# Shaping a minibinder against a SlyX homolog

The target is a SlyX homolog from Alphaproteobacteria, possibly one domain of the protein: MADDAKLTERMDDLEVKFAFQQETIETLNSAVTDQWTEIDRLKKSLAQLQGQIADLEDSQGPADPGNIKPPHY

The starting design is a 90-residue minibinder: SRRRRRLIRLLARFIRLTREFIKEVKENPDSDDAEKYLDEIERVYEQIKKEAPNSAAEVIAVVEENMKALREILKLKKKIEKKAKKLKKR

The predicted pose of the binder on its target:
Amino acid sequence: MADDAKLTERMDDLEVKFAFQQETIETLNSAVTDQWTEIDRLKKSLAQLQGQIADLEDSQGPADPGNIKPPHY
Amino acid sequence: SRRRRRLIRLLARFIRLTREFIKEVKENPDSDDAEKYLDEIERVYEQIKKEAPNSAAEVIAVVEENMKALREILKLKKKIEKKAKKLKKR
């Protein structure tokens, strides 16, 4: 009887811990997914930025005296 | 031009540091090294803003969008570390 009551109390404690752990796992998974989404967005934006740097390297700038102006339109 | 070449070098450095930040976040999630990379990226971003002419507004908009993503990634890294700690505790 005393041992049964102690076991029941331990089971209740484990059930509460399990519920908290499940919630923590779900919020952790959401945070990891959000981080992966932001990383993918950043990778795409870096590719865009590399293209813009190449455009700056190729374009005429008013302050680049060694560069020939691009073809006119 | 010296200003245009400096801007290009700053943008190249921004890209290199951002790649190192991403690598650090993915490979060493428990380390503070990603924060150190972001601190340097912030300093480079301030220099980009100083050097960029008005004609580079499109480039600056992309850099600013990247800064928002970088800050969010670090915020999420800290949140992940905190929640992972909770799973290890009783």

All structures and binding effects described here are predicted by computation, not measured.

The binder lays its first and third helices along a helical stretch of the target. In the first, Ile8, Leu11, Phe14, Ile15, Thr18 and Ile22 cover the target from Glu57 back to Leu42. The third runs from Val59, beside the target's Gln52, to Leu87, beside its Gln21. Each trial is compared with the reference, meaning the best design so far.

## Ile8 to Leu

What happens when the binder's Ile8 becomes its isomer, Leu?

Computed binding goes down. Ile8 rests against the target's Leu56 and Glu57, but the variant cannot be placed reliably, so its contacts are unknown. Side-chain shape may matter here. Ile8 stays.

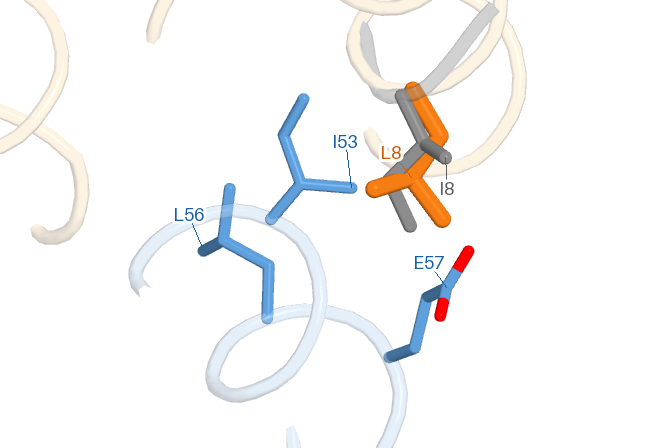
Ile8 to Leu, with the variant laid onto the earlier pose near Ile53, Leu56 and Glu57 (old side chain gray, new orange, target residues blue). Throughout, dashed lines are the polar contacts of just the one model drawn; only those that persist from model to model count as bonds in the text.

## Val62 to Thr

How does the binder fare with Val62 swapped to Thr?

Predicted binding is stronger. Val62 touches the target's Gln48 and Leu49, while Thr keeps the Leu49 contact and hydrogen-bonds to Gln52. A hydroxyl on a side chain of similar shape probably suits this partly polar patch. The variant becomes the reference.

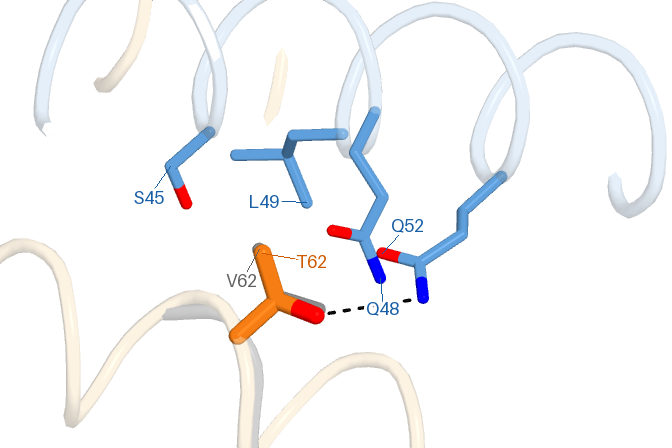
Val62 to Thr beside the target's Ser45, Gln48, Leu49 and Gln52.

## Ile8 to Arg

What does swapping the binder's Ile8 to Arg do?

The swap is expected to reduce affinity. In the current reference, Ile8 touches the target's Glu57. Arg forms a salt bridge with that residue and also reaches Ile53, so the contacts do not explain the loss. Ile8 is kept.

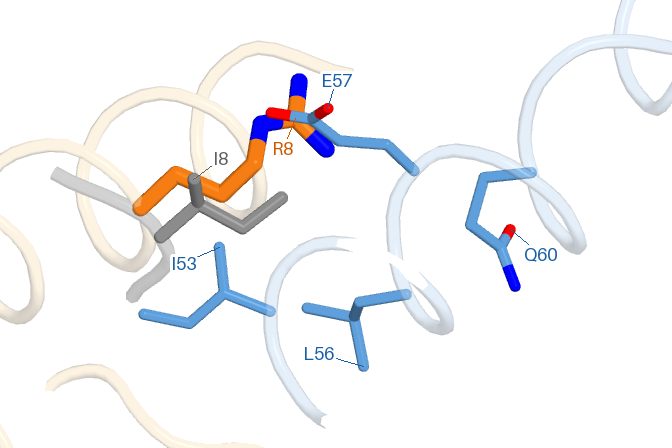
Ile8 to Arg near the target's Ile53, Leu56, Glu57 and Gln60.

## Lys26 to Glu

What follows from reversing a binder charge, Lys26 to Glu?

The predicted effect is positive. Lys26 touches the target's Trp36 but lies near the like charge of its Lys43. Glu forms a salt bridge with Lys43 and meets Ile39, while the binder's Ile15 gains contact with Ile53. Relief of repulsion is a likely cause. Glu26 joins the reference.

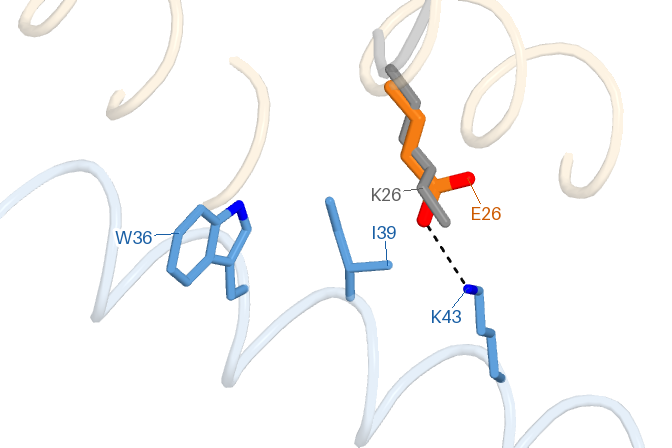
Lys26 to Glu with the target's Trp36, Ile39 and Lys43.

## Glu58 to Gly

What if the binder loses a side chain through Glu58 to Gly?

Computed binding holds about level. Glu58 only grazes the target's Gln52, and Gly makes a backbone hydrogen bond to it with no evident net benefit. The reference stands.

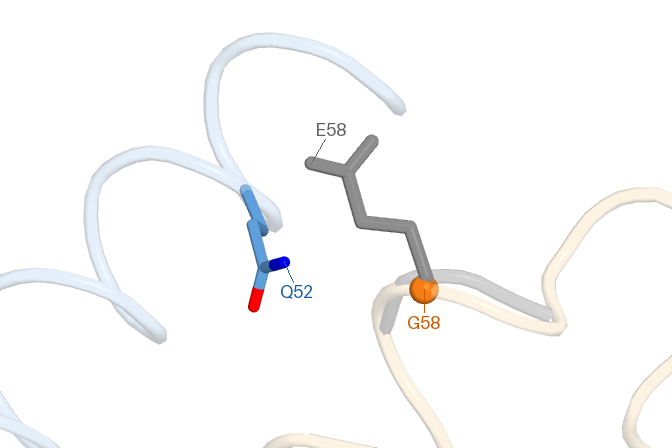
Glu58 to Gly next to the target's Gln52.

## Leu76 to Asp

How does Leu76 to Asp affect the binder's third helix contacts?

Predicted binding is weaker. Leu76 lies across the target's Ala31, Asp34 and Gln35. Asp retains the Gln35 contact but brings a negative charge close to Asp34. Lost nonpolar cover and repulsion probably outweigh a hydrogen bond gained between the binder's Arg4 and the backbone of the target's Ser59. Leu76 remains.

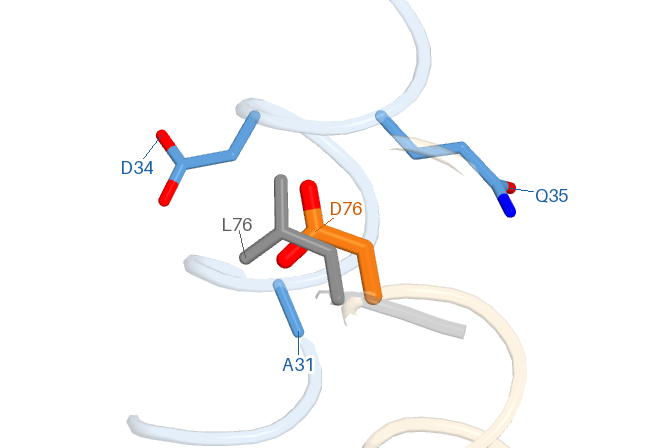
Leu76 to Asp facing the target's Ala31, Asp34 and Gln35.

## Thr18 to Ser, Asn66 to Ser and Glu72 to Leu

What comes of combining Thr18 to Ser, Asn66 to Ser and Glu72 to Leu in the binder?

Together they are expected to enhance affinity. Both serines give up contact with the target's Leu42, though Ser18 still touches Leu46 and Ser66 keeps the hydrogen bond to Ser45. Leu72 meets the target's Glu38 as Glu72 did, but without a negative charge.

The binder's Leu11, Phe14 and Thr62 gain contacts with Leu49, Leu46 and Ser45, respectively, while its Ile15 loses Leu46 and Ile53 and its Arg19 loses a hydrogen bond to Gln50. Smaller side chains may let the helices settle differently, but no single swap can be credited. All three carry forward.

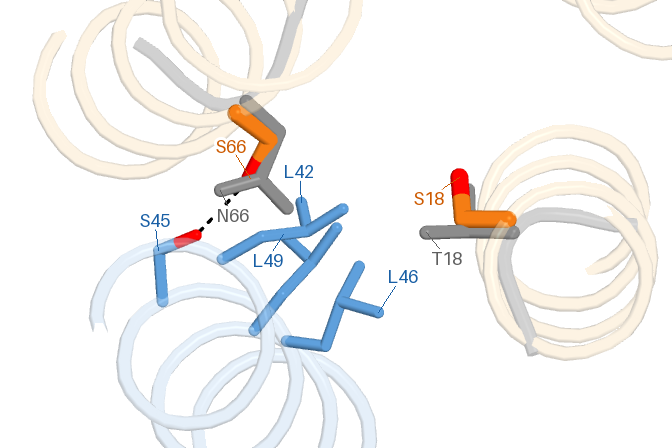
Asn66 to Ser and Thr18 to Ser around the target's Leu42, Ser45, Leu46 and Leu49.

## Arg4 to Met, Leu11 to Ile and Arg19 to Thr

How does the binder respond to Arg4 to Met, Leu11 to Ile and Arg19 to Thr?

The predicted effect is roughly neutral. Met4 replaces hydrogen bonds to the target's Leu56 and Ser59 with packing against Leu56, and still touches Gln60, to which the binder's Ser1 adds a backbone hydrogen bond. Ile11 preserves contact with Leu49 and Ile53, and position 19 stays marginal. Gains and losses may cancel. None is adopted.

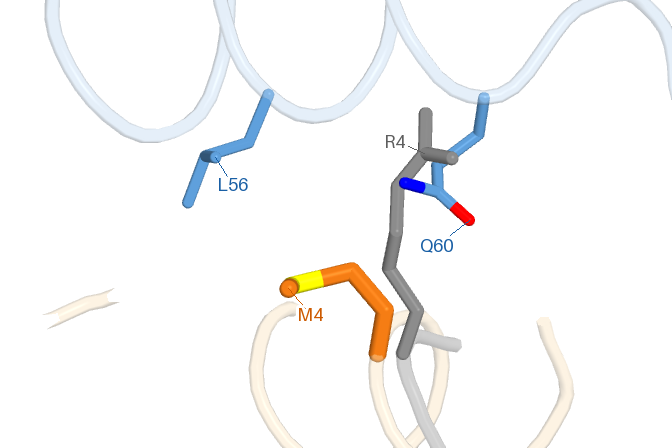
Arg4 to Met by the target's Leu56 and Gln60, with the old binder laid onto the new pose.

## Lys77 to His

Does swapping the binder's Lys77 to His matter?

Predicted binding hardly moves. Either side chain only brushes the target's Gln35, suggesting a peripheral position. Lys77 stays.

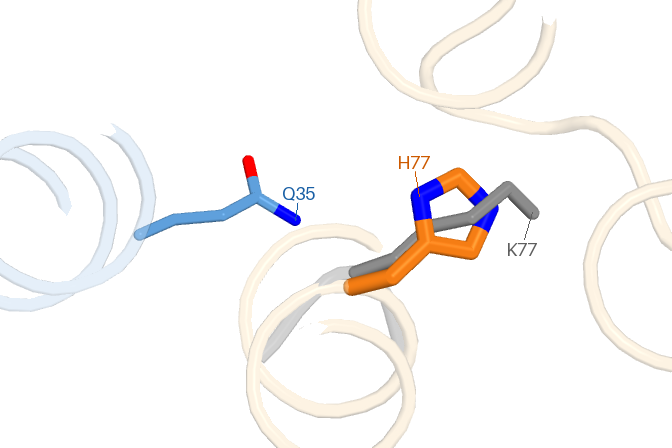
Lys77 to His near the target's Gln35.

## Ser66 to His

What is the effect of a ring at binder position 66, Ser66 to His?

The variant is inferior by the score. His keeps the hydrogen bond to the target's Ser45 and adds packing against Leu42, Ser45 and Leu46. The binder's Ile15, Phe21 and Glu26 also gain contacts, but its Leu11 loses Leu49 and its Phe14 loses Leu46. The ring may be too bulky for the helices to keep their fit. Ser66 is retained.

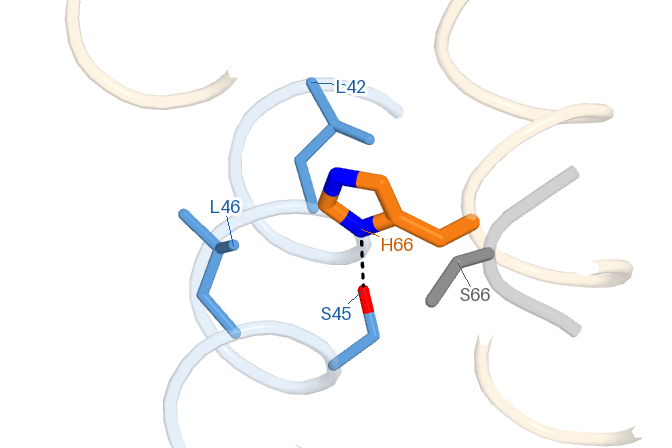
Ser66 to His among the target's Leu42, Ser45 and Leu46.

## Ser66 to Thr, Lys77 to Gln and Arg90 to Gln

Where do Ser66 to Thr, Lys77 to Gln and Arg90 to Gln leave the binder?

Computed binding is about the same. Thr66 keeps the bond to the target's Ser45 and reaches Leu42, Gln77 stays peripheral, and Gln90 settles against Gln21. The binder's Ile73 gains packing with Gln35 as its Phe14 loses Leu46. One extra methyl at position 66 seems tolerable in this combination. The reference is unchanged.

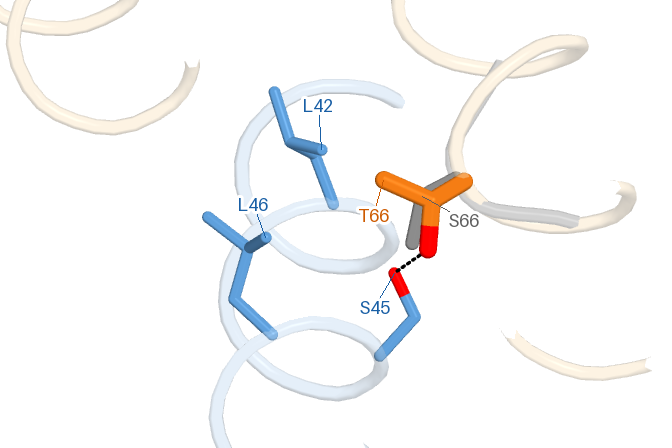
Ser66 to Thr with the target's Leu42, Ser45 and Leu46.

## Glu58 to Pro

What about Glu58 to Pro in the binder?

Little change in affinity is expected. Pro, like Glu, only skims the target's Gln52. With the Gly result, this suggests the side chain here contributes little. Glu58 remains.

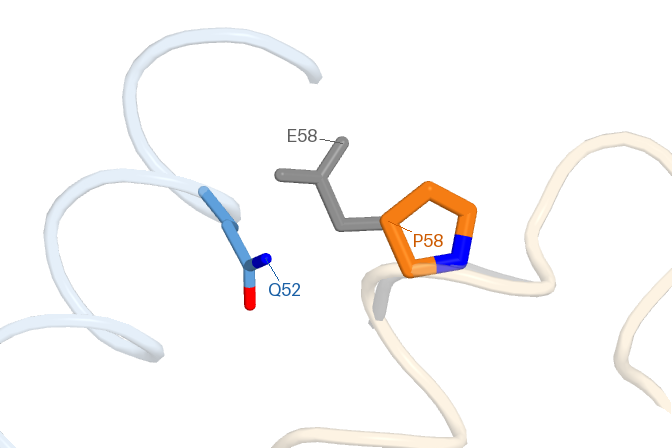
Glu58 to Pro beside the target's Gln52.

## Leu70 to Ala

What does shortening the binder's Leu70 to Ala do?

The two designs are about even by the score. Ala nearly loses the contact Leu makes with the target's Leu42, but the binder's Phe21 now meets that residue and may compensate. Leu70 is kept.

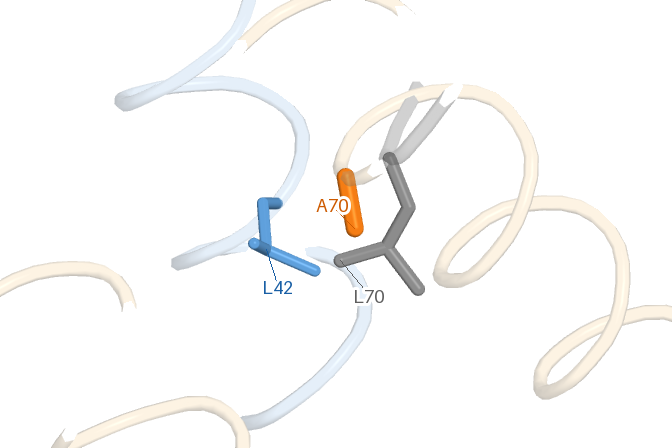
Leu70 to Ala opposite the target's Leu42.

## Arg4 to Tyr, Arg19 to Trp and Ile22 to Met

How do Arg4 to Tyr, Arg19 to Trp and Ile22 to Met play out in the binder's first helix?

Predicted binding is essentially unchanged. Tyr4 lies against the target's Leu56 and Gln60 without Arg's hydrogen bonds. Trp19 reaches Lys43 and Leu46, and Met22 keeps the contacts with Leu42 and Lys43. The binder's Glu26 loses its salt bridge, so added packing may merely offset lost polar bonds. The reference holds.

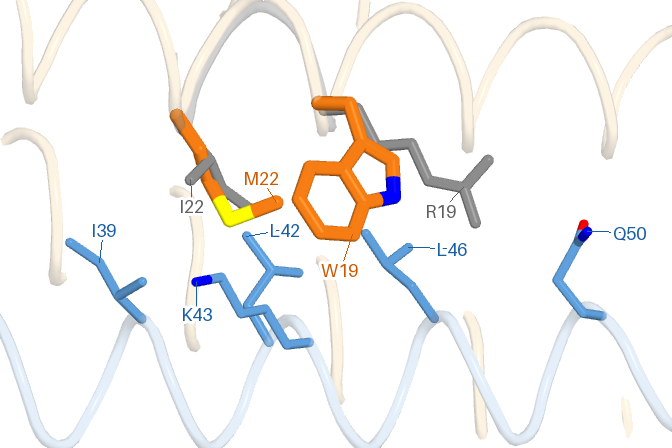
Ile22 to Met and Arg19 to Trp along the target's Ile39, Leu42, Lys43, Leu46 and Gln50.

## Arg19 to Glu, Glu26 to Ala and Arg90 to Gln

What results from the binder swaps Arg19 to Glu, Glu26 to Ala and Arg90 to Gln?

The predicted effect is negligible. Positions 19 and 90 stay at the fringe, and Ala26 gives up the salt bridge to the target's Lys43. Removing Lys26 may therefore have mattered more than forming the bridge, though the accompanying swaps blur that inference. None carries forward.

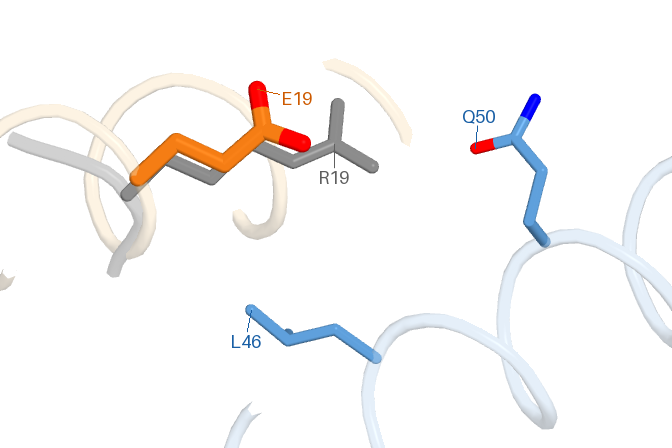
Arg19 to Glu near the target's Leu46 and Gln50.

## Glu65 to Trp

What happens with the binder's Glu65 enlarged to Trp?

Computed binding stays much as it was. Glu65 grazes the target's Ser45, and Trp does no more than graze Ser45 and Arg41, so its bulk apparently finds little to cover. The binder's Thr62 loses its Ser45 contact. Glu65 stays.

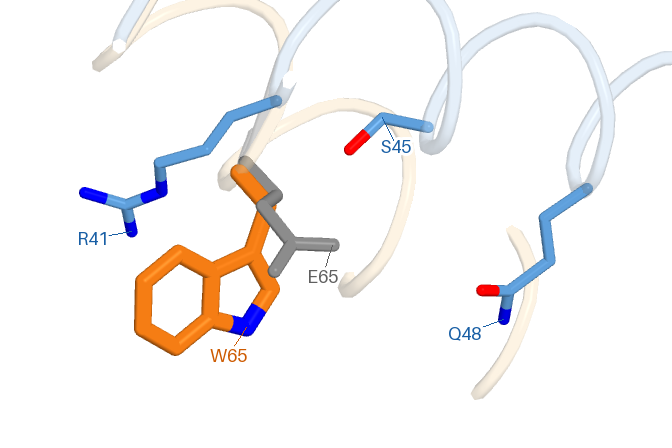
Glu65 to Trp by the target's Arg41, Ser45 and Gln48.

## Thr62 to Ala, Lys77 to Arg and Arg90 to Ala

How does the binder do with Thr62 to Ala, Lys77 to Arg and Arg90 to Ala?

Computed binding goes down. Thr62 nestles against the target's Ser45, Gln48 and Leu49 and hydrogen-bonds to Gln52, whereas Ala makes only faint contact. The binder's Leu11 also loses Leu49. Arg77 remains marginal, and Ala90 touches Gln21. Position 62 is the likeliest cause, though it is not isolated here. The set is dropped.

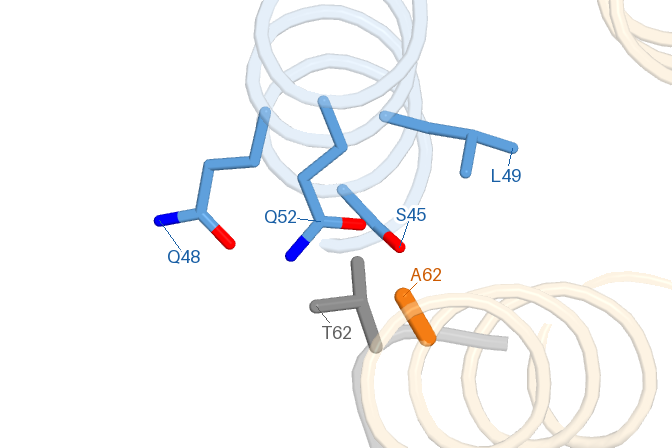
Thr62 to Ala facing the target's Ser45, Gln48, Leu49 and Gln52.

## The resulting design

The best design overall carries Thr18 to Ser, Lys26 to Glu, Val62 to Thr, Asn66 to Ser and Glu72 to Leu. Its predicted binding is far stronger than the starting design's, and its interface is modelled with confidence.

Its sequence is: SRRRRRLIRLLARFIRLSREFIKEVEENPDSDDAEKYLDEIERVYEQIKKEAPNSAAEVIATVEESMKALRLILKLKKKIEKKAKKLKKR

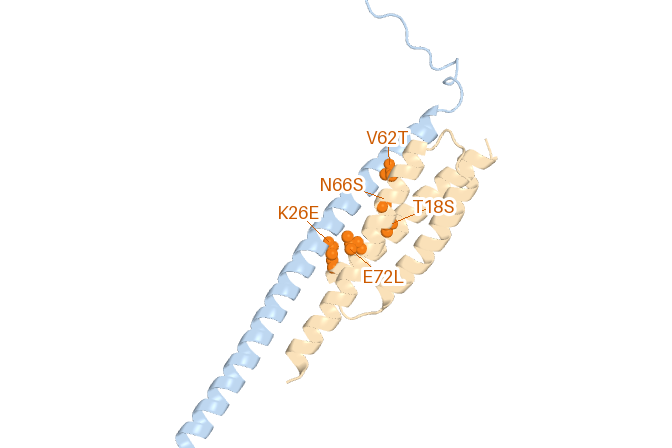
The whole final complex, with the target pale blue, the binder pale orange and side chains that differ from the start as orange spheres.

## What does this target want from a binder?

The predictions favor nonpolar cover along the target's helix. The binder's Leu11, Phe14, Ile15 and Val63 surround Leu49, and its Ile22, Ala69, Leu70 and Ile73 meet Leu42. Its Leu76, Ile80, Lys83 and Leu87 continue the interface from Gln35 to Thr24. Many of these positions were never varied, but Ile is preferred to Leu or Arg at 8, and Leu to Asp at 76.

At polar spots, the predictions favor small hydroxyl side chains: Thr62 for the target's Gln52, and Ser66 for its Ser45, the latter adopted together with Ser18 and Leu72. Glu, or perhaps simply an uncharged residue, suits binder position 26. Positions 4, 19, 58, 65, 77 and 90 appear tolerant.

The predictions argue against like charges near the target's Lys43 and Asp34, a bulky ring at binder position 66, and probably trimming position 62 to Ala.